# Tuning a minibinder against a HicA family toxin

The target was a HicA family toxin of a type II toxin-antitoxin system from a Planctomycetota bacterium.

Target sequence: MNRRDKLLQKMRNSPTGVRFTEVVSLLHHEGFVLFNRRGSHCTFHRADGRTLTIVRPHGSRNTCHPADIRKLLEALER

Starting minibinder: MSLPRRIFNQFLRRIAKAKTKDDFADVADGFVLFSISGRFELDEKDYEEVKKALSEGAKKVGFDKDDLDNLIAFLREVFSPEARERRLKRAAQ

Structure prediction before any mutation:
């Protein structure tokens, strides 16, 4: 299983354990570009018009909110 | 010195100054966003410098080794000569 598929599987099965760097890595690989940053809100755009905002985490673990992981997975479903 | 070069140098200093896993992770997250912004093109020397800084900083604070390895692998991909070449070819069309 390649790294993309492993990461997607982790996001589906363990969304509370996904680091921000993993989210950015996947979005970059999928063709998203960082469009805007406002505080902790990072908005990504893809050429097909898809958009996604992920909140950059803070605190003791630096993992993303599971709701943002769900939004990411939904955005990747063509 | 250009603004993007100053920002890169600031990231190197902030990585070295991180005293906790959380501070290190926050600086690393910021650098990852900087690296994909398209405002700074790192060369091989810059990549090696930030890789060294991240590795040393992670060891100092006990940052998870697997998470560090994943971060380094991503940065290697972003700054690879192959990725740069692909970007240049697309811009020429």
């Amino acid at each position: 299983m390649n790294r993309r598929d492993k990461l997607l599987q982790k996001m589906r099965n363990s969304p509370t354990g996904v680091r921000f760097t993993e989210v950015v890595s996947l979005l970059h690989h999928e063709g998203f570009v960082l469009f805007n940053r406002r505080g902790s809100h990072c908005t990504f755009h893809r050429a097909d018009g898809r958009t996604l905002t992920i909140v950059r985490p803070h605190g003791s673990r630096n993992t993303c909110h599971p709701a943002d992981i769900r939004k990411l997975l939904e955005a990747l479903e063509r | 010195m250009s603004l993007p070069r100053r920002i890169f140098n600031q990231f190197l200093r902030r990585i070295a100054k991180a005293k906790t896993k959380d501070d290190f992770a926050d600086v690393a997250d910021g650098f990852v966003l900087f690296s994909i912004s398209g405002r700074f093109e790192l060369d091989e020397k810059d990549y090696e410098e930030v890789k060294k800084a991240l590795s040393e900083g992670a060891k100092k604070v006990g940052f998870d080794k697997d998470d560090l390895d994943n971060l380094i692998a991503f940065l290697r991909e972003v700054f690879s000569p192959e990725a740069r070449e692909r970007r240049l070819k697309r811009a020429a069309q």

All structures and outcomes here are computed predictions, untested by experiment.

## 1. A73W + E77D

In the binder's helix 4, A73 had no steady contact and E77 only grazed target H29. Introducing A73W + E77D was predicted to improve binding greatly, and this candidate became the incumbent, the design to build on.

The pose shifted. W73 lay against target R3, R4, L7, S25 and H29, D77 hydrogen-bonded to H29, and binder D66 gained salt bridges to target R3 and K6. Tryptophan's broad ring probably covered surface beyond alanine's reach, though either mutation may have contributed.

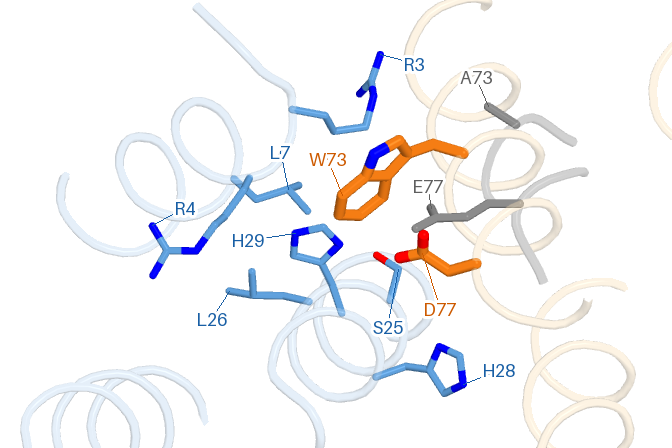
A73W + E77D, with old side chains in gray, new ones in orange, and target residues including R3, L7 and H29 in blue. Only one of the repeated predictions is pictured each time, with dashes for its possible hydrogen bonds; the text goes by what most predictions agree on, which may be fewer bonds.

## 2. D26L + G30W

In helix 2, binder D26 hydrogen-bonded to target N62 and, through its backbone, to R56, which binder G30 brushed. The predictions marked D26L + G30W as highly detrimental to binding.

L26 merely skimmed target G59, and W30 found no lasting partner. Hydrophobic side chains seemed a poor trade for hydrogen bonds on this polar loop.

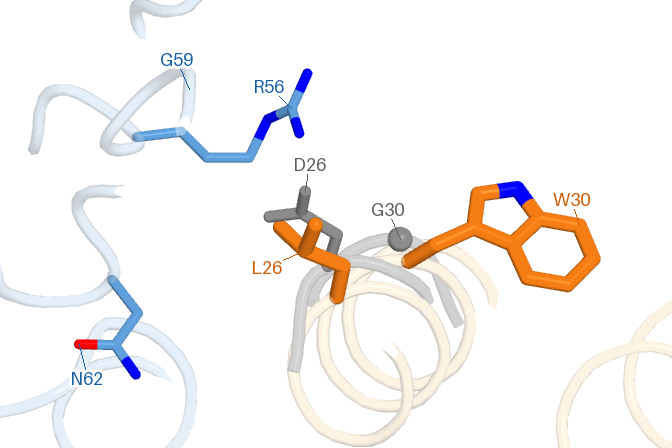
D26L + G30W beside target R56, G59 and N62.

## 3. I36V + D67Q

Binder I36 rested on target H28, L34 and F44, while binder D67 formed a salt bridge with target R19 but sat near the like-charged E22. The I36V + D67Q variant showed better predicted binding and became the incumbent.

V36 fitted against target V24, H28 and L34. Q67 still touched target R19 and now hydrogen-bonded to E22. A neutral amide plausibly eased repulsion, although its effect cannot be separated from the valine's.

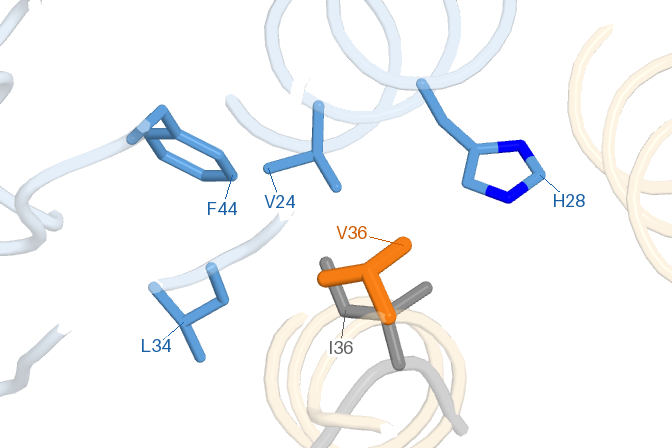
I36V among target V24, H28, L34 and F44.

## 4. A25S + S37L + D77S + R90W

Binder A25 touched target N62, S37 grazed target L34, and D77 hydrogen-bonded to target H28 and H29. In helix 5, R90 bonded to target H29's backbone and leaned on E30. On evaluation, this candidate was predicted to bind far more weakly than the incumbent.

L37 and W90 reached target L34 and V33, respectively, but S25 had no steady contact and S77 lacked the hydrogen bond to target H29. Such losses may have outweighed the new packing.

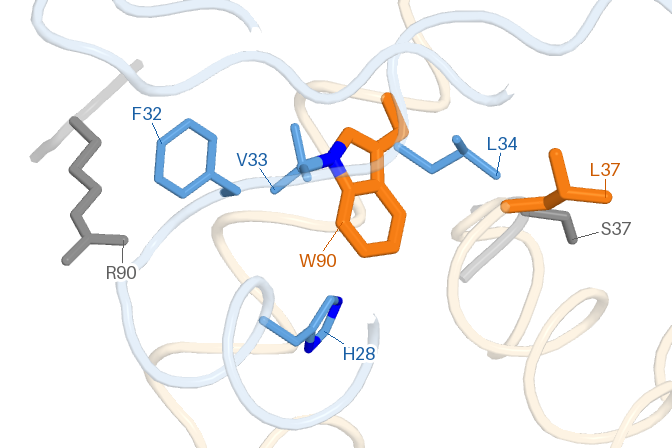
R90W and S37L near target V33 and L34, with the old binder overlaid on the new pose.

## 5. A25N + Y47M + W73A + R86Q

Binder A25 met target N62, Y47 had no steady contact, W73 spanned target R3, R4, L7, S25 and H29, and R86 brushed target H29. This variant was modelled as a much weaker binder than the incumbent.

No reliable pose emerged. Removing the tryptophan ring is the obvious suspect, but three other mutations accompanied it.

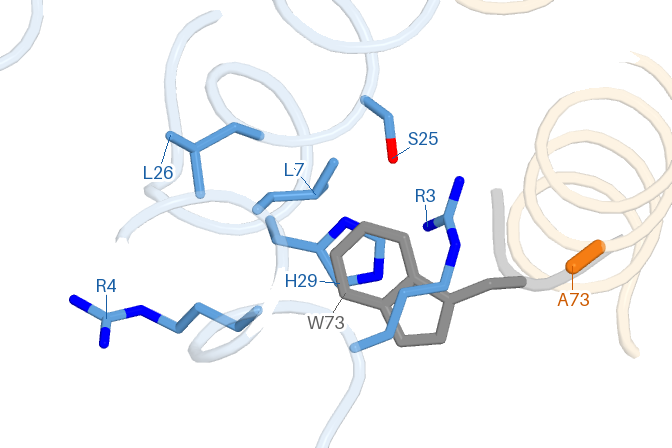
W73A with target R3, R4, L7, S25 and H29.

## 6. A25V + N70F + L71W + R90K

Binder N70 touched target R3 and E22 and hydrogen-bonded to S25. Binder A25, L71 and R90 met target N62, T21 and the H29–E30 stretch, respectively. One would expect this variant to bind far more weakly than the incumbent.

V25, F70 and W71 all found contacts, but F70 could not keep the bond to target S25, and K90 hardly reached target H29. Binder D66 also lost its salt bridge to target R3. The added bulk may have disturbed a well-matched polar patch.

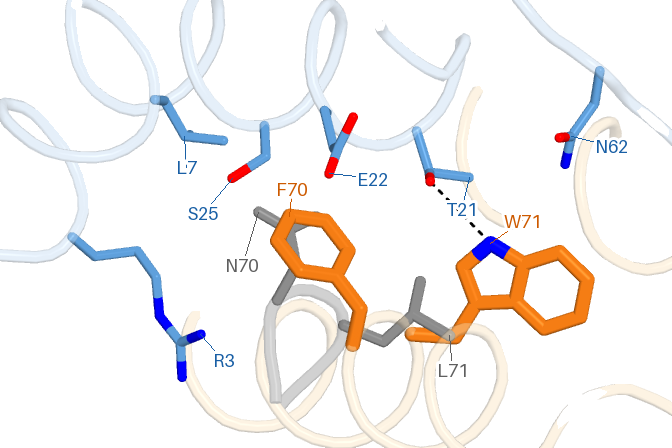
N70F and L71W facing target R3, T21, E22 and S25.

## 7. Q67R + D69E

Binder Q67 lay against target R19 and hydrogen-bonded to E22, while binder D69 just reached target R3. With Q67R + D69E introduced, binding was predicted to weaken sharply.

E69 gained a salt bridge to target R3, but R67 placed a positive charge beside target R19, and helix 2 lost contacts with target F20 and N62. With both charges nearby on the target, position 67 probably suits a neutral residue.

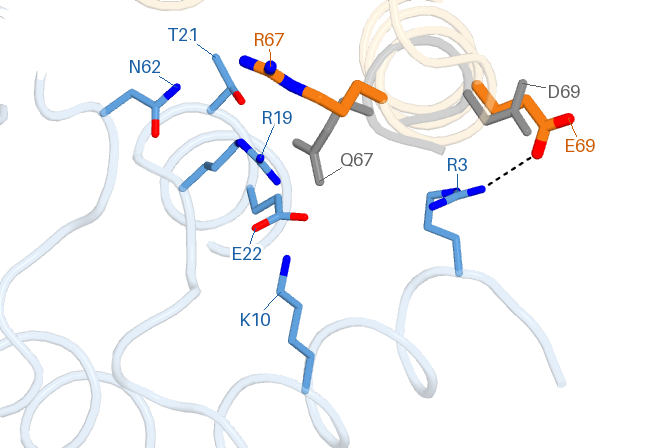
Q67R + D69E near target R3, R19 and E22.

## 8. R87I + R90Q

Binder R87 rested on target H28, and R90 engaged target H29 and E30. R87I + R90Q was computed to be very harmful to binding relative to the incumbent.

I87 only skimmed target H28 and V33, Q90 settled on V33, and helix 2 lost hydrogen bonds to target N62. A short, branched residue at 87 may have lacked the reach to hold H28.

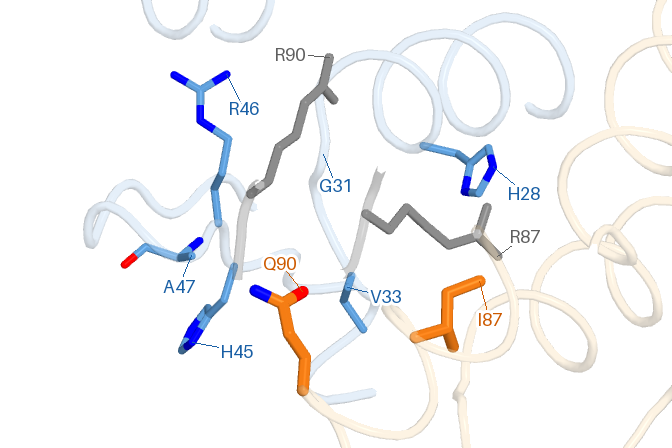
R87I + R90Q near target H28, V33 and H45, with the old binder overlaid on the new pose.

## 9. D29E + D69N + L71I + A91V

Binder D29 sat against target F20 and hydrogen-bonded to N62, and binder L71 touched target T21. D69 and A91 grazed target R3 and A47, respectively. This variant showed much poorer predicted binding.

It had no dependable pose, so contacts cannot explain the result. Even conservative swaps change shape, and extra length at 29 or earlier branching at 71 could have spoiled the fit.

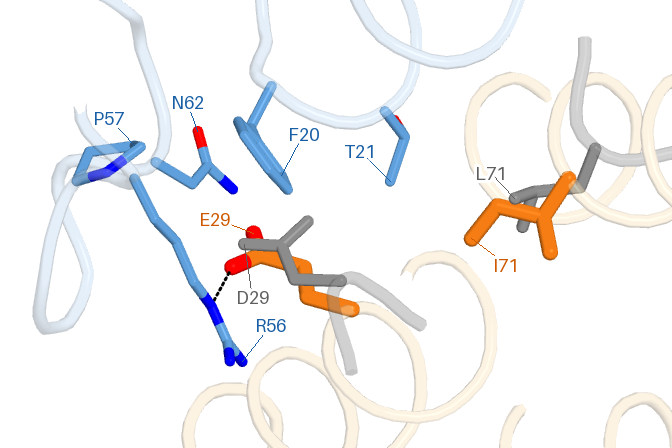
D29E and L71I with target F20, T21 and N62.

## 10. R86Q + A91V

In helix 5, binder R86 and A91 made only glancing contact with target H29 and A47, respectively. When evaluated, this candidate was predicted to bind about as strongly as the incumbent, which stayed in place.

Q86 had no steady partner, while V91 nestled against target G31, R46 and A47, so more contact brought no clear benefit. The pair's tolerance suggests that other mutations drove the losses in candidates 5 and 9.

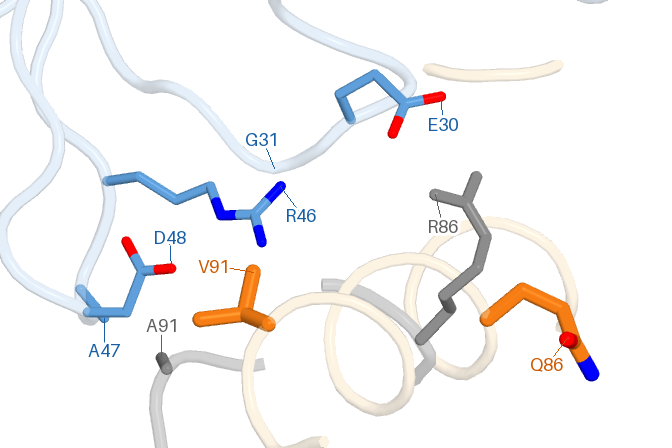
R86Q + A91V near target G31, R46 and A47, with the old binder overlaid on the new pose.

## 11. D69E + N70D

Binder D69 brushed target R3, and N70 touched target R3 and E22 while hydrogen-bonding to S25. The D69E + N70D variant was a far weaker predicted binder than the incumbent.

E69 made no lasting contact. D70 formed salt bridges with target R3 and R19 but sat near the negative E22, and binder D66 lost its bridges to target R3 and K6. The added acid probably crowded this patch with negative charge.

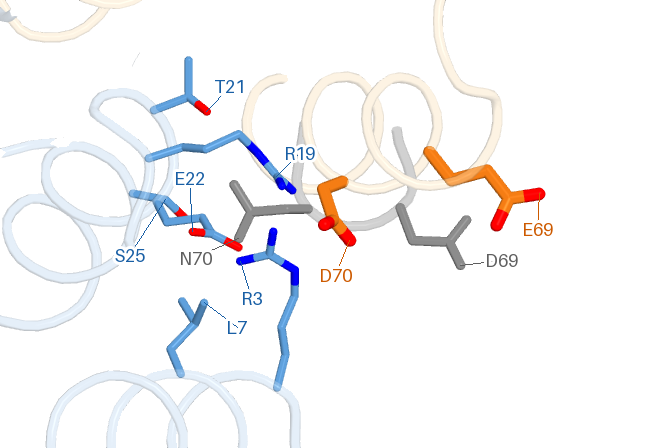
D69E + N70D beside target R3, R19, E22 and S25.

## 12. W73A + D77S

Binder W73 covered the target patch around L7 and S25, while D77 hydrogen-bonded to target H28 and H29. One would expect W73A + D77S to bind much less tightly than the incumbent.

The binder could not be placed with confidence. Both mutations shortened side chains introduced in candidate 1, supporting the idea that this stretch of helix 4 anchored the complex.

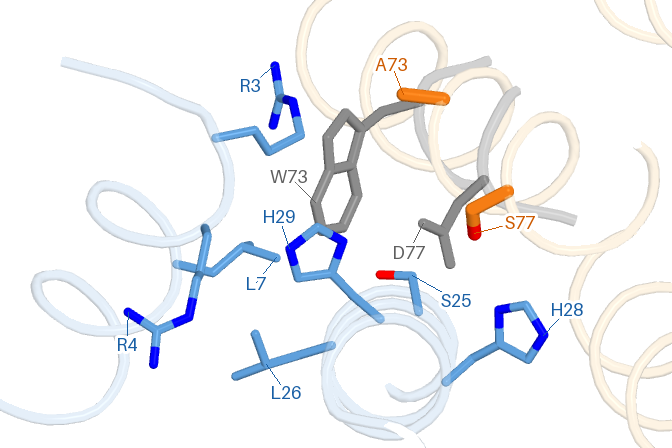
W73A + D77S overlaid on the earlier pose, near target L7, S25, H28 and H29.

## 13. L33P + N70E

Binder L33 lay against target F20, L34, C42 and R56, and binder N70 met target R3, E22 and S25. Introducing L33P + N70E was predicted to weaken binding severely.

No trustworthy pose resulted. Proline may have distorted helix 2 while removing leucine's packing, and glutamate may have been repelled by target E22.

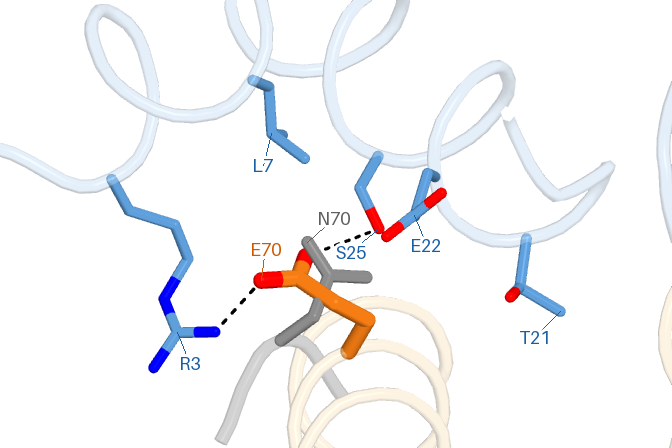
N70E with target R3, T21, E22 and S25.

## 14. D22N + G30D + R90I + A91H

Binder D22 touched target S60, G30 and A91 grazed target R56 and A47, respectively, and R90 engaged target H29 and E30. Together, these mutations were predicted to benefit binding, and all four passed into the new incumbent.

N22 barely reached target S60, but D30 formed a salt bridge with target R56. I90 settled against target V33, H45 and R46, while H91 touched target F35 and hydrogen-bonded to the backbone of L34. Charge pairing and a closer fit to the target's strands could both have helped; no mutation was tested alone.

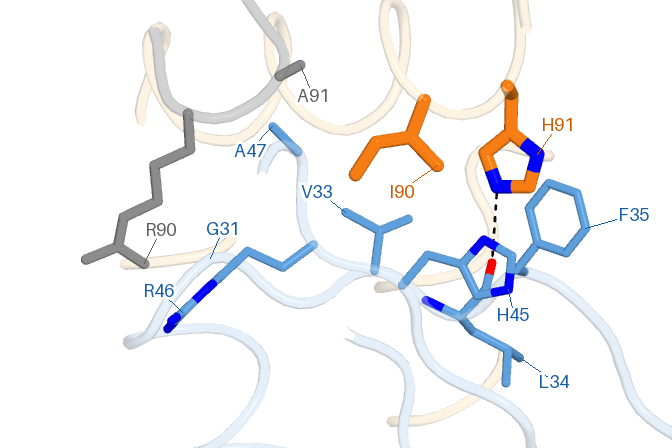
R90I and A91H against target V33, L34, F35 and H45, with the old binder overlaid on the new pose.

## 15. D30E + R87M

Binder D30 paired with target R56, while R87 now hydrogen-bonded to target H28 and touched V33. The D30E + R87M variant showed far poorer computed binding.

E30 bridged to both target R37 and R56. M87 kept the contact with target V33 but not the bond to H28, and binder D77 lost its hold on target H29. Methionine seemingly replaced arginine's packing without replacing its polar tip.

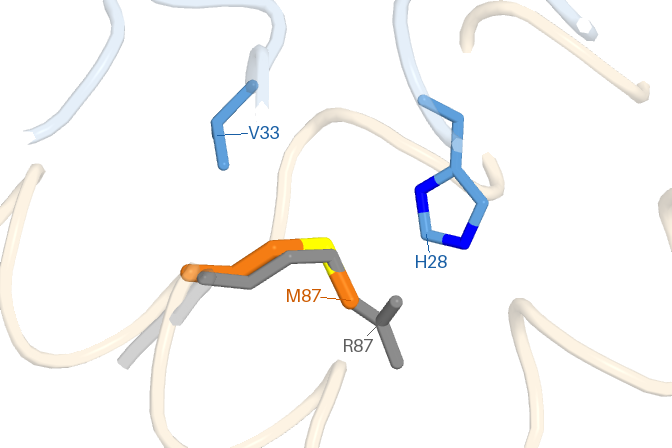
R87M next to target H28 and V33.

## 16. A25L + L71G

Binder A25 lightly touched target R19 and N62, and L71 rested on target T21. Evaluation predicted much weaker binding than the incumbent's.

With no reliable pose, the cause is uncertain. Glycine removes packing and tends to destabilize helices, while leucine may have been too large at 25.

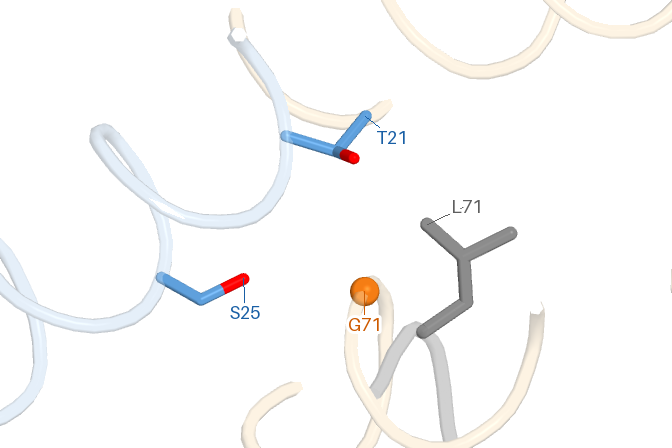
L71G overlaid on the earlier pose, beside target T21 and S25.

## 17. D66E + R87K

Binder D66 formed salt bridges with target R3 and K6, and R87 engaged target H28 and V33. The D66E + R87K variant was predicted to be a far weaker binder than the incumbent.

E66 kept both bridges, though binder N70 lost contact with target R3. K87 touched target V33 without bonding to H28. Both charges were preserved, so geometry probably mattered, perhaps that of arginine's branched hydrogen-bonding tip.

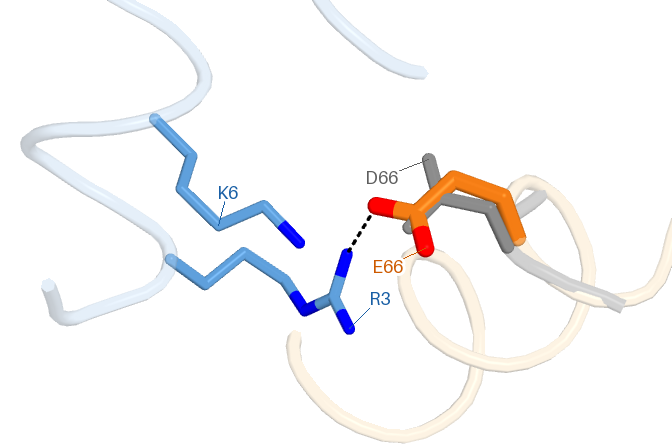
D66E with target R3 and K6.

## What this target wants from a binder

The best design was candidate 14, predicted to bind far better than the start. It carried D22N + G30D + I36V + D67Q + A73W + E77D + R90I + A91H.

Final sequence: MSLPRRIFNQFLRRIAKAKTKNDFADVADDFVLFSVSGRFELDEKDYEEVKKALSEGAKKVGFDKDQLDNLIWFLRDVFSPEARERRLKIHAQ

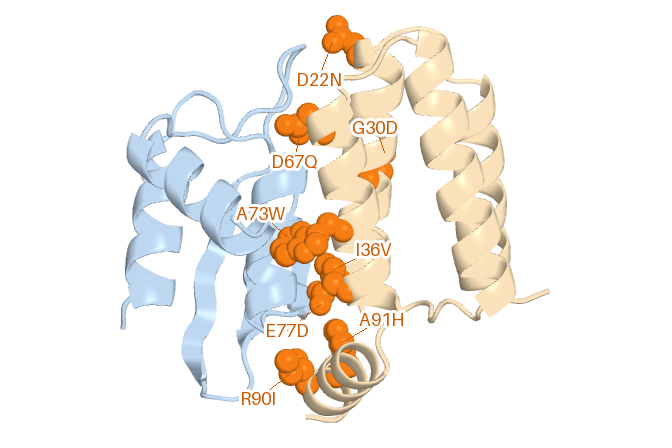
The final complex, with the target in pale blue, the binder in pale orange and mutated side chains as orange spheres.

Mutations always came in groups, so preferences at single positions are inferences. On helix 4, the predictions favored a large aromatic at 73 and aspartate at 77, facing the target's helices. The mixed charges of target R3, K6, R19 and E22 suited a short acid at binder position 66 and neutral amides at 67 and 70, with leucine at 71 against target T21.

On helix 2, they favored hydrophobic V32, L33 and V36 over target F20, V24 and L34, flanked by aspartates at 26, 29 and 30 for target N62 and R56. On helix 5, they favored arginine at 87 for target H28, with isoleucine at 90 and histidine at 91 along the target's strands.

The predictions argued against shrinking binder W73, replacing R87, enlarging A25, charging positions 67 or 70, and putting proline or glycine at helical contact sites. New salt bridges were no guarantee of better predicted binding, particularly when established contacts disappeared alongside them.